Client: The target is single-stranded DNA-binding protein from Nocardia: MQTSQVKGFIIGEVNLGFTPKGLAYCHFPVAFSQSVKNKNTDEWEKTKNVVLNATAWGDLAEFIGEKFEKFTEIELSGIVYEDTYTGNDGEERKSLKIDVRTVSGPLPKRGGGSSNGGWDV

The starting binder is a nanobody, numbered sequentially along its chain: QVQLVESGGGLVQPGGSLRLSCAASGFTFSDYDMYWVRQAPGKGPEWLSHMSSKDGSTKYTDSVKGRFTISRDNAKNTLYLQMNSLKPDDTAVYYCVALDTSYGQRLYWGQGTQVTVSS

Modelled complex:
Amino acid sequence: MQTSQVKGFIIGEVNLGFTPKGLAYCHFPVAFSQSVKNKNTDEWEKTKNVVLNATAWGDLAEFIGEKFEKFTEIELSGIVYEDTYTGNDGEERKSLKIDVRTVSGPLPKRGGGSSNGGWDV
Amino acid sequence: QVQLVESGGGLVQPGGSLRLSCAASGFTFSDYDMYWVRQAPGKGPEWLSHMSSKDGSTKYTDSVKGRFTISRDNAKNTLYLQMNSLKPDDTAVYYCVALDTSYGQRLYWGQGTQVTVSS
């Protein structure tokens, strides 16, 4: 099994839900980019801009829904894959997704941004 | 080709106000989720505000709630950030960010505009 480690910001709602059988889940988009310095202008630029649609299940979903919200930083690992769906205009589209296996790093502070604090479990 | 150009930054005293603008081109502006993000030197990015493409609803991070207002003018293809009651901690480069939710999951960033709040 192959997993990817990613660190980014939650840019949509983290809504905890439950299946009819009572299994917890949540979905949220995570955005990340890379800052590089343009050698010609000496200015910083954002590159490699990607959004992953994250899904978490069970106790992990409940933890994420409790501790994370929109505009917070999250570090996670999981299985990245491409999924196909039909858009509102009837055209086939692709979405980058991550099935979350772990969440790591410090708990976010209120209002978003980076944190150097440890986990409070 | 998607382009976002921020303007309206500058030097301002604490308690002052600025309005940032983000001129957008190369896409149908109203079809994108729009964000303001700032980054101070040596710090990570801070995502400040979101305006939904679907219903125009807005969300703010706690540090700017009540002081900053996101708005847009679709006829001018322009996003705004009204910043009031500015503090030294608001000093940063401010970026306009667009998310295409219709055809893919790409973020587009502007070049940024510097805001400096000091006496």
């Amino acid at each position: 099994m192959q997993t990817s480690q990613v660190k980014g910001f939650i840019i949509g709602e983290v809504n905890l839900g439950f299946t009819p059988k009572g299994l917890a889940y949540c979905h949220f988009p995570v955005a990340f980019s890379q800052s590089v310095k343009n050698k010609n202008t000496d200015e910083w630029e954002k590159t490699k801009n990607v959004v992953l649609n994250a899904t978490a299940w069970g106790d992990l979903a409940e933890f994420i829904g409790e501790k994370f919200e929109k505009f917070t930083e999250i570090e996670l690992s999981g299985i990245v894959y491409e999924d196909t769906y039909t858009g509102n205009d009837g055209e086939e589209r692709k979405s980058l997704k991550i099935d979350v296996r772990t969440v790591s790093g410090p708990l976010p502070k209120r209002g978003g941004g980076s944190s150097n604090g440890g986990w409070d479990v | 080709q998607v382009q976002l150009v921020e303007s309206g930054g500058g030097l301002v005293q604490p308690g002052g106000s600025l309005r940032l603008s983000c001129a957008a081109s190369g896409f149908t502006f109203s079809d994108y989720d729009m964000y303001w993000v700032r980054q101070a030197p040596g710090k990570g990015p801070e995502w400040l505000s979101h305006m939904s493409s679907k219903d125009g609803s807005t969300k703010y991070t706690d540090s700017v709630k009540g002081r900053f207002t996101i708005s847009r003018d679709n006829a001018k293809n322009t996003l705004y950030l009204q910043m009031n009651s500015l503090k030294p901690d608001d000093t940063a480069v401010y970026y306009c960010v667009a998310l295409d939710t219709s055809y893919g999951q790409r973020l587009y960033w502007g070049q940024g505009t510097q805001v400096t709040v000091s006496s």

Consultant: All structures and binding changes here are computed predictions, with no measurement to confirm them.

Client: How does Y35E+K59H affect the thermodynamic favourability of binding?

Consultant: It is predicted to drop sharply. The binder's Tyr35, in CDR1, hydrogen-bonds to the backbone of target Ile11 and rests against Ile11 and Phe71. Its Lys59, in CDR2, forms a salt bridge with target Glu13. No reliable binding arrangement emerges for the variant. A charged glutamate probably suits that hydrophobic patch poorly, but the two effects can't be separated.

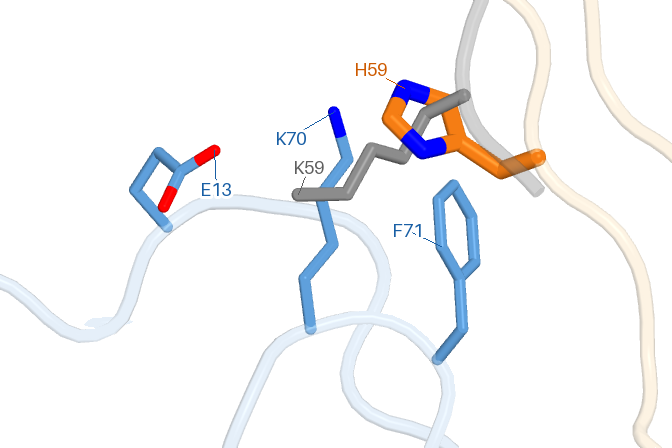
K59H beside target Glu13, Lys70 and Phe71, with the old side chain gray, the new one orange and target residues blue. In every panel, a dashed line is a polar contact in that particular model; only those that persist from model to model count as bonds in the text.

Client: Is the Y103D+Q105E variant, with both changes in CDR3, worth pursuing?

Consultant: No, it is predicted to bind worse. The binder's Gln105 hydrogen-bonds to target Asn53, Ser95 and the Leu96 backbone, whereas Glu105 only lies against Pro29. Tyr103 grazes target Glu91 and Arg93, while Asp103 reaches Tyr85, Gly87 and Asn88. The binder shifts and loses contacts elsewhere, which the new ones apparently don't repay.

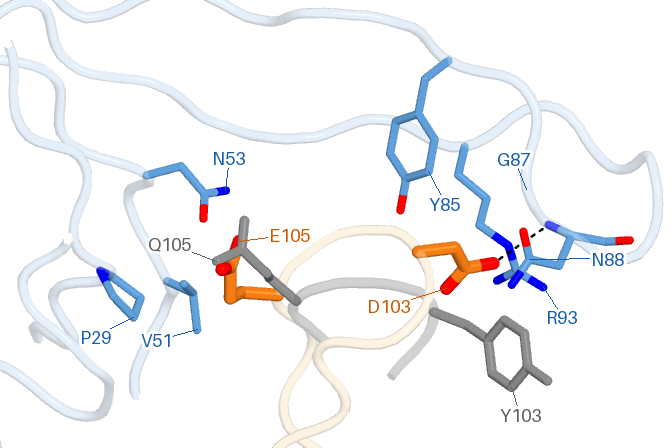
Q105E and Y103D, with the old binder laid onto the new pose, near target Pro29, Asn53, Tyr85 and Asn88.

Client: Is K59N+L107Y predicted to strengthen or weaken binding?

Consultant: To weaken it greatly. Asn59 gives up the lysine's charge, and Tyr107 puts a ring in CDR3 where leucine meets target Ala31, Asn49 and Val51. The variant has no dependable modelled placement, so contacts can't show which change is responsible.

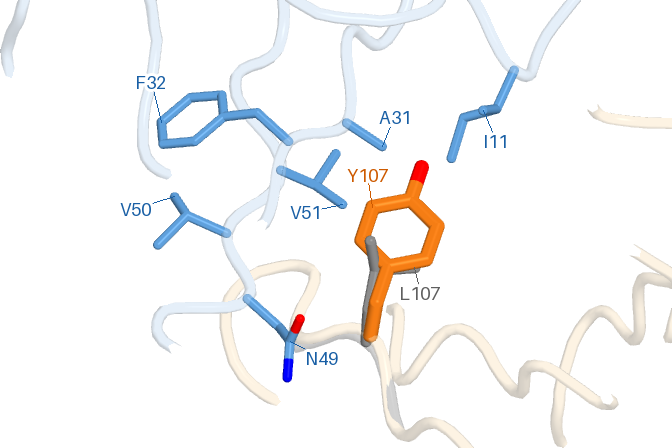
L107Y, laid onto the earlier design's pose, near target Ala31, Phe32, Asn49 and Val51.

Client: Does L99G+Y103F leave binding unchanged?

Consultant: No, predicted binding falls steeply, and no convincing complex forms. The binder's Leu99, in CDR3, leans on target Val51. Glycine removes that hydrophobic side chain and may loosen the loop. Phe103 loses only a hydroxyl at a marginal contact, but it can't be cleared of blame.

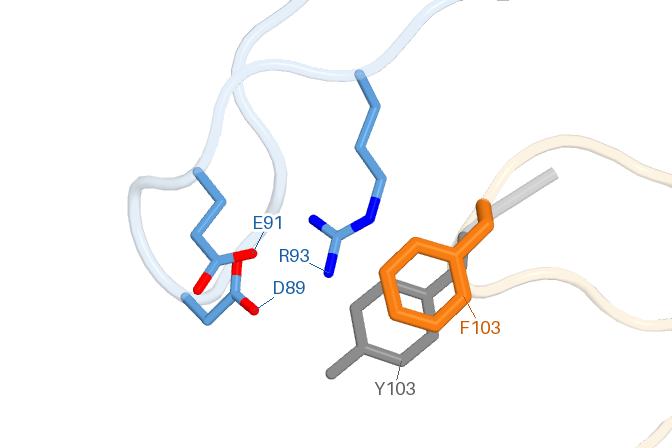
Y103F, laid onto the earlier design's pose, near target Asp89, Glu91 and Arg93.

Client: What does K59P+L107I do to the favourability of binding?

Consultant: It is computed to go far down, leaving the binder's position uncertain. Proline at 59 removes a backbone hydrogen-bond donor and could distort the binder's strand. Isoleucine at 107 branches closer to the backbone than leucine and may fit less well against target Ala31 and Val51.

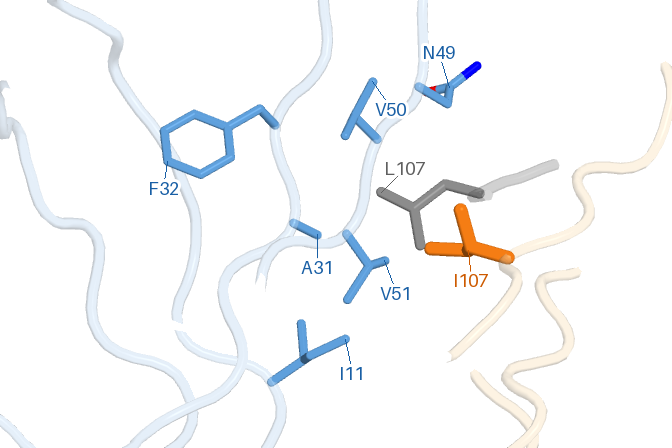
L107I, from K59P+L107I, beside target Ala31, Asn49 and Val51.

Client: Is Y103L+L107I worth taking further?

Consultant: No, it is expected to bind far worse, again without a trustworthy arrangement. Leu103 replaces a ring that only skims target Glu91 and Arg93. Ile107 is common to this design and the last, which suggests that shape matters at 107 as well as hydrophobicity, though it isn't tested alone.

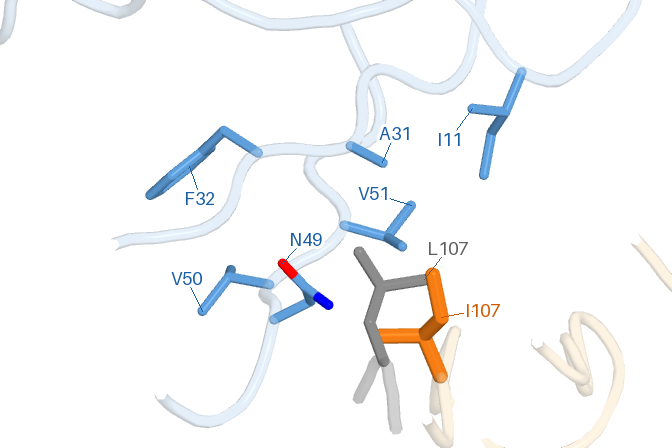
L107I, from Y103L+L107I, beside target Ala31, Asn49 and Val51.

Client: Would S52I+R106E strengthen or weaken binding?

Consultant: It is predicted to weaken it severely. The binder's Ser52, in CDR2, has no lasting target contact, and its Arg106, in CDR3, just brushes target Asn49. Those contacts don't explain why the variant finds no clear placement. Added bulk or reversed charge might disturb the binder's own loops.

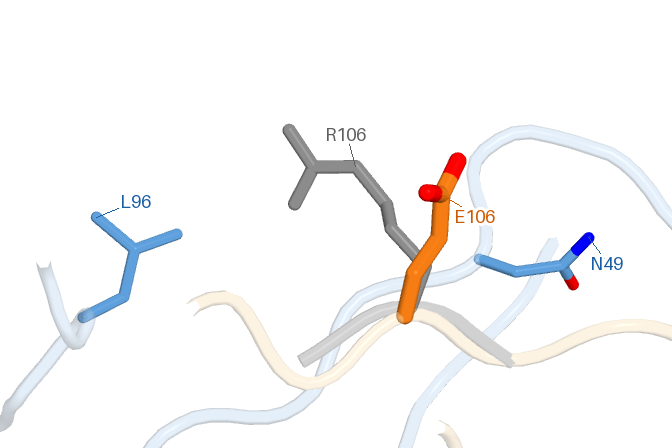
R106E, laid onto the earlier design's pose, near target Asn49 and Leu96.

Client: Does binding stay the same with R106S+L107Q?

Consultant: No, predicted binding drops a long way, with no credible complex. Ser106 removes a charge at the edge of the interface. Gln107 brings a polar amide to where leucine covers target Ala31 and Val51, plausibly a poor match for those nonpolar side chains.

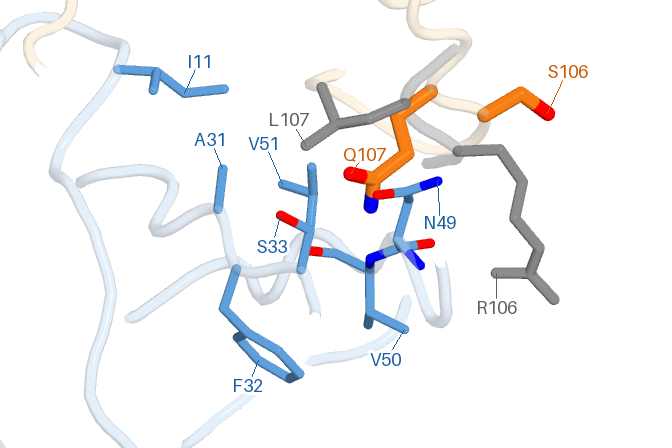
L107Q and R106S, laid onto the earlier design's pose, near target Ala31, Asn49 and Val51.

Client: How is the favourability of binding affected by T101F+Q105N?

Consultant: It is predicted to stay about the same. In CDR3, Thr101 hardly meets target Tyr85, while Phe101 hydrogen-bonds to it through its own backbone. The shorter Asn105 loses glutamine's bonds to target Asn53, Ser95 and Leu96 but bonds to the Val51 backbone. The gains and losses may cancel, and the starting design remains the running best.

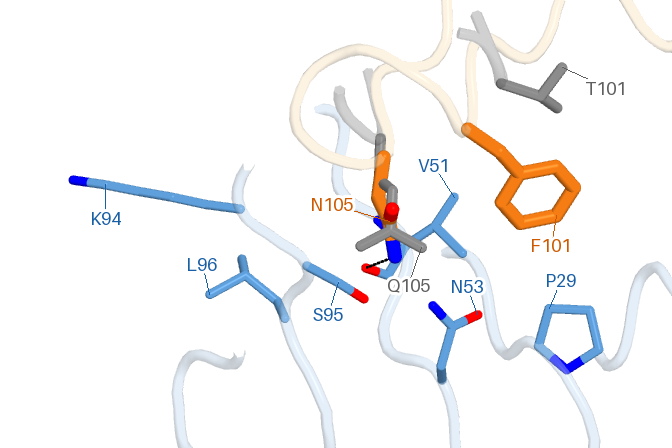
Q105N and T101F, with target Val51, Asn53, Ser95 and Leu96.

Client: Is S102R+R106L worth pursuing for binding?

Consultant: No, its predicted binding is worse. The backbone of the binder's Ser102, in CDR3, hydrogen-bonds to target Arg93, whereas Arg102 merely grazes Tyr85. Leu106 touches target Asn49 as lightly as arginine does, and the binder's Gln105 loses its bond to Asn53. A positive charge near Arg93 may be unwelcome, though that is an inference.

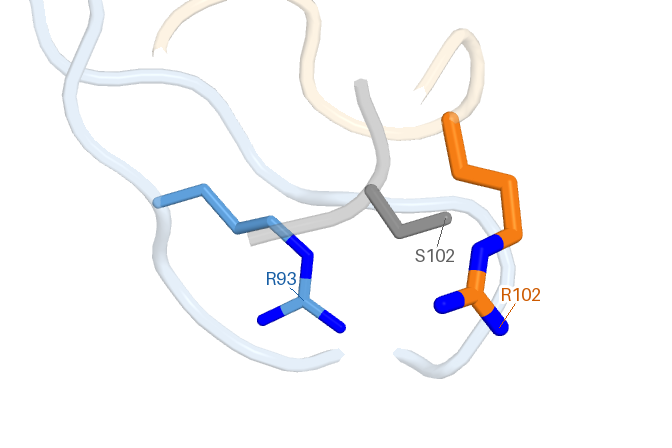
S102R beside target Arg93.

Client: Is K59D+S102D predicted to strengthen or weaken binding?

Consultant: To strengthen it, so this becomes the running best, with both changes carried forward. Position 59 lies between opposite target charges. Lysine pairs with Glu13, while aspartate forms a salt bridge with Lys70 and also rests against Phe71, despite the like charge of Glu13 nearby. Asp102 loses the backbone bond to target Arg93 and only skims it and Tyr85. The new contacts at 59 are the more visible explanation, but neither change is isolated.

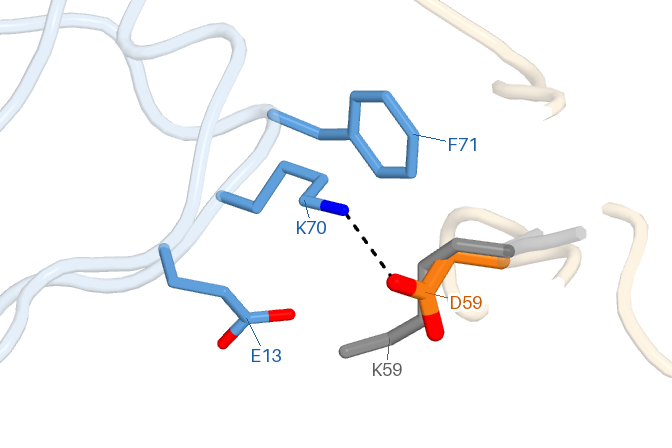
K59D among target Glu13, Lys70 and Phe71.

Client: On that running best, does Y35V+D102A leave binding unchanged?

Consultant: No, computed binding goes down heavily. Val35 can't make the tyrosine's hydrogen bond to the target Ile11 backbone and keeps no steady contact. Ala102, like aspartate, is only faintly in touch with target Arg93. Elsewhere the binder gains a few contacts, but its Leu107 leaves target Val51. Losing Tyr35 looks the likelier cause.

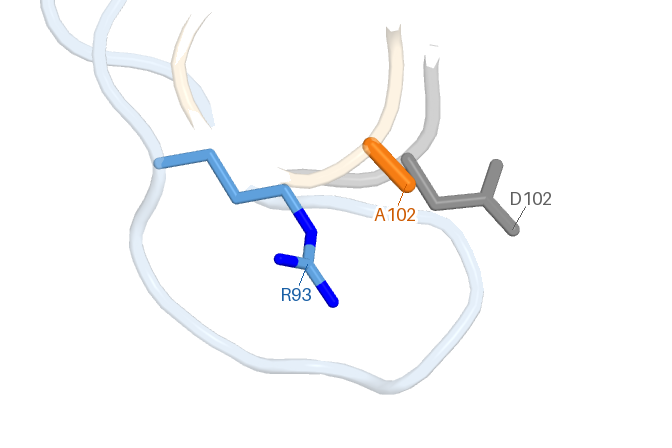
D102A beside target Arg93.

Client: What happens to the favourability of binding with Y35H+Y103F?

Consultant: It is predicted to fall greatly, and the binder has no well-defined placement. Histidine keeps a ring at 35 but is shorter and more polar, so it may not both cover target Ile11 and reach its backbone. Phe103 keeps the ring that, in the running best, lies against target Arg93. It also appears in an earlier losing design, so either change could matter.

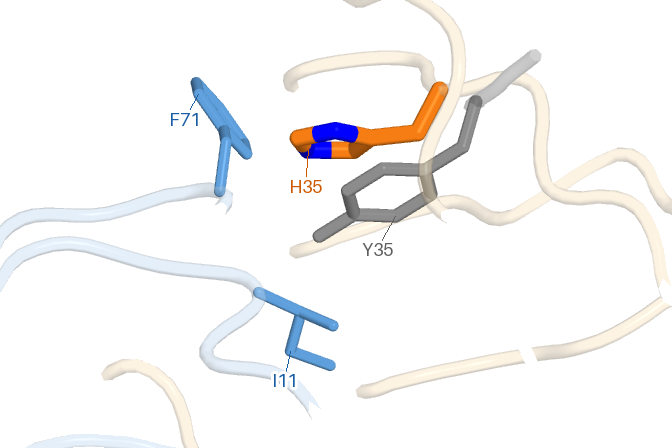
Y35H beside target Ile11 and Phe71.

Client: Is D102I+Y103S worth pursuing?

Consultant: Not for binding, which is predicted to be about the same, so the running best stands. Ser103 loses the tyrosine's contact with target Arg93, while Ile102 settles against that residue. One side chain seems to stand in for the other, suggesting that neither Asp102 nor Tyr103 is indispensable.

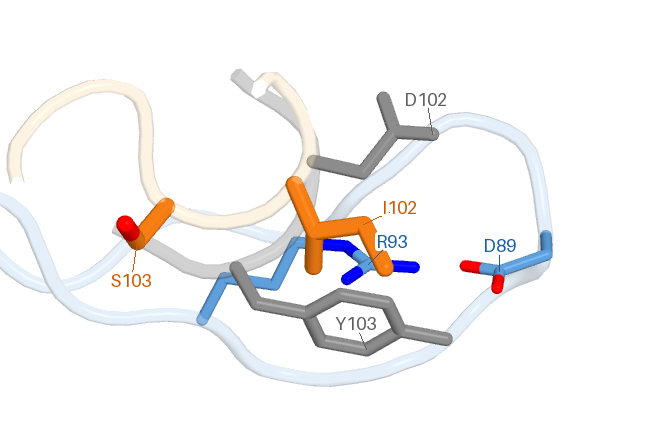
D102I and Y103S near target Asp89 and Arg93.

Client: Should Q105Y+L107Y strengthen or weaken binding?

Consultant: It is predicted to strengthen it, and both changes join the running best. Beforehand, the binder's Gln105 touches target Val51 and pairs with it backbone to backbone. Tyr105 keeps that pairing and lies across Val50, Lys94 and Leu96. Tyr107 retains leucine's contacts with target Ala31 and Val51, adds Phe32, Asn49 and Val50, and hydrogen-bonds to the backbones of Phe32 and Asn49.

The broad rings probably cover the target's strands more fully. L107Y also features in a far worse design alongside K59N, so its effect seems to depend on the accompanying residues.

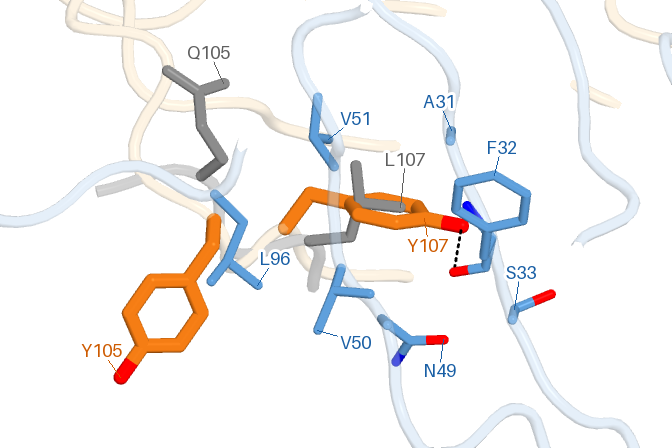
Q105Y and L107Y against target Ala31, Phe32, Asn49, Val50, Val51 and Leu96.

Client: Does Y35L+D59Y leave binding where it is?

Consultant: No, predicted binding goes far down. Leu35 still touches target Ile11 but loses the backbone hydrogen bond and Phe71. Tyr59 rests against target Lys70 and Phe71 without the salt bridge. The binder shifts, gaining some CDR3 contacts while its framework residues Gln39 and Pro45 let go of target Lys46 and Phe9. Hydrophobic contact alone apparently can't replace the lost polar bonds.

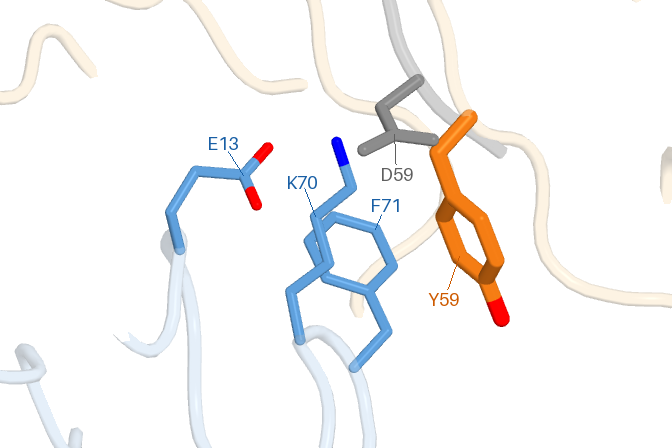
D59Y beside target Glu13, Lys70 and Phe71.

Client: Which design is best overall?

Consultant: The one carrying K59D+S102D+Q105Y+L107Y. It is predicted to bind better than the start, with moderate confidence in the modelled interface.

Its sequence is: QVQLVESGGGLVQPGGSLRLSCAASGFTFSDYDMYWVRQAPGKGPEWLSHMSSKDGSTDYTDSVKGRFTISRDNAKNTLYLQMNSLKPDDTAVYYCVALDTDYGYRYYWGQGTQVTVSS

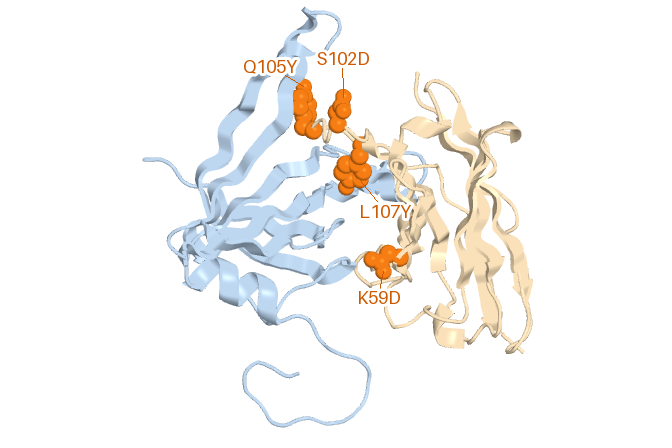
The whole final complex, with the target pale blue, the binder pale orange and side chains that differ from the start as orange spheres.

Client: What does this target want from a binder?

Consultant: The predictions favour aromatic cover for its hydrophobic surface, secured by hydrogen bonds to its backbone. On the binder, that means Tyr35 at target Ile11 and Phe71, and Tyr105 with Tyr107 around target Ala31, Phe32 and Asn49 to Val51, with Leu99 alongside. They also favour aspartate at 59, pairing with target Lys70 next to the binder's His50.

The framework carries part of the modelled interface, though it is never varied. Pro45 and Trp47 cover target Phe9, Trp47 also meets Ile11, Ala31 and Phe71, and Gln39 and Trp109 hold Lys46 and Asn49. Binder positions 101 to 103 tolerate some substitutions.

The predictions argue against replacing Tyr35, and against glycine at 99, proline at 59, arginine at 102, glutamate at 105, and isoleucine or glutamine at 107. Every design that replaces Arg106 also fares worse. Since all changes come in pairs, these are warnings about combinations more than verdicts on single residues.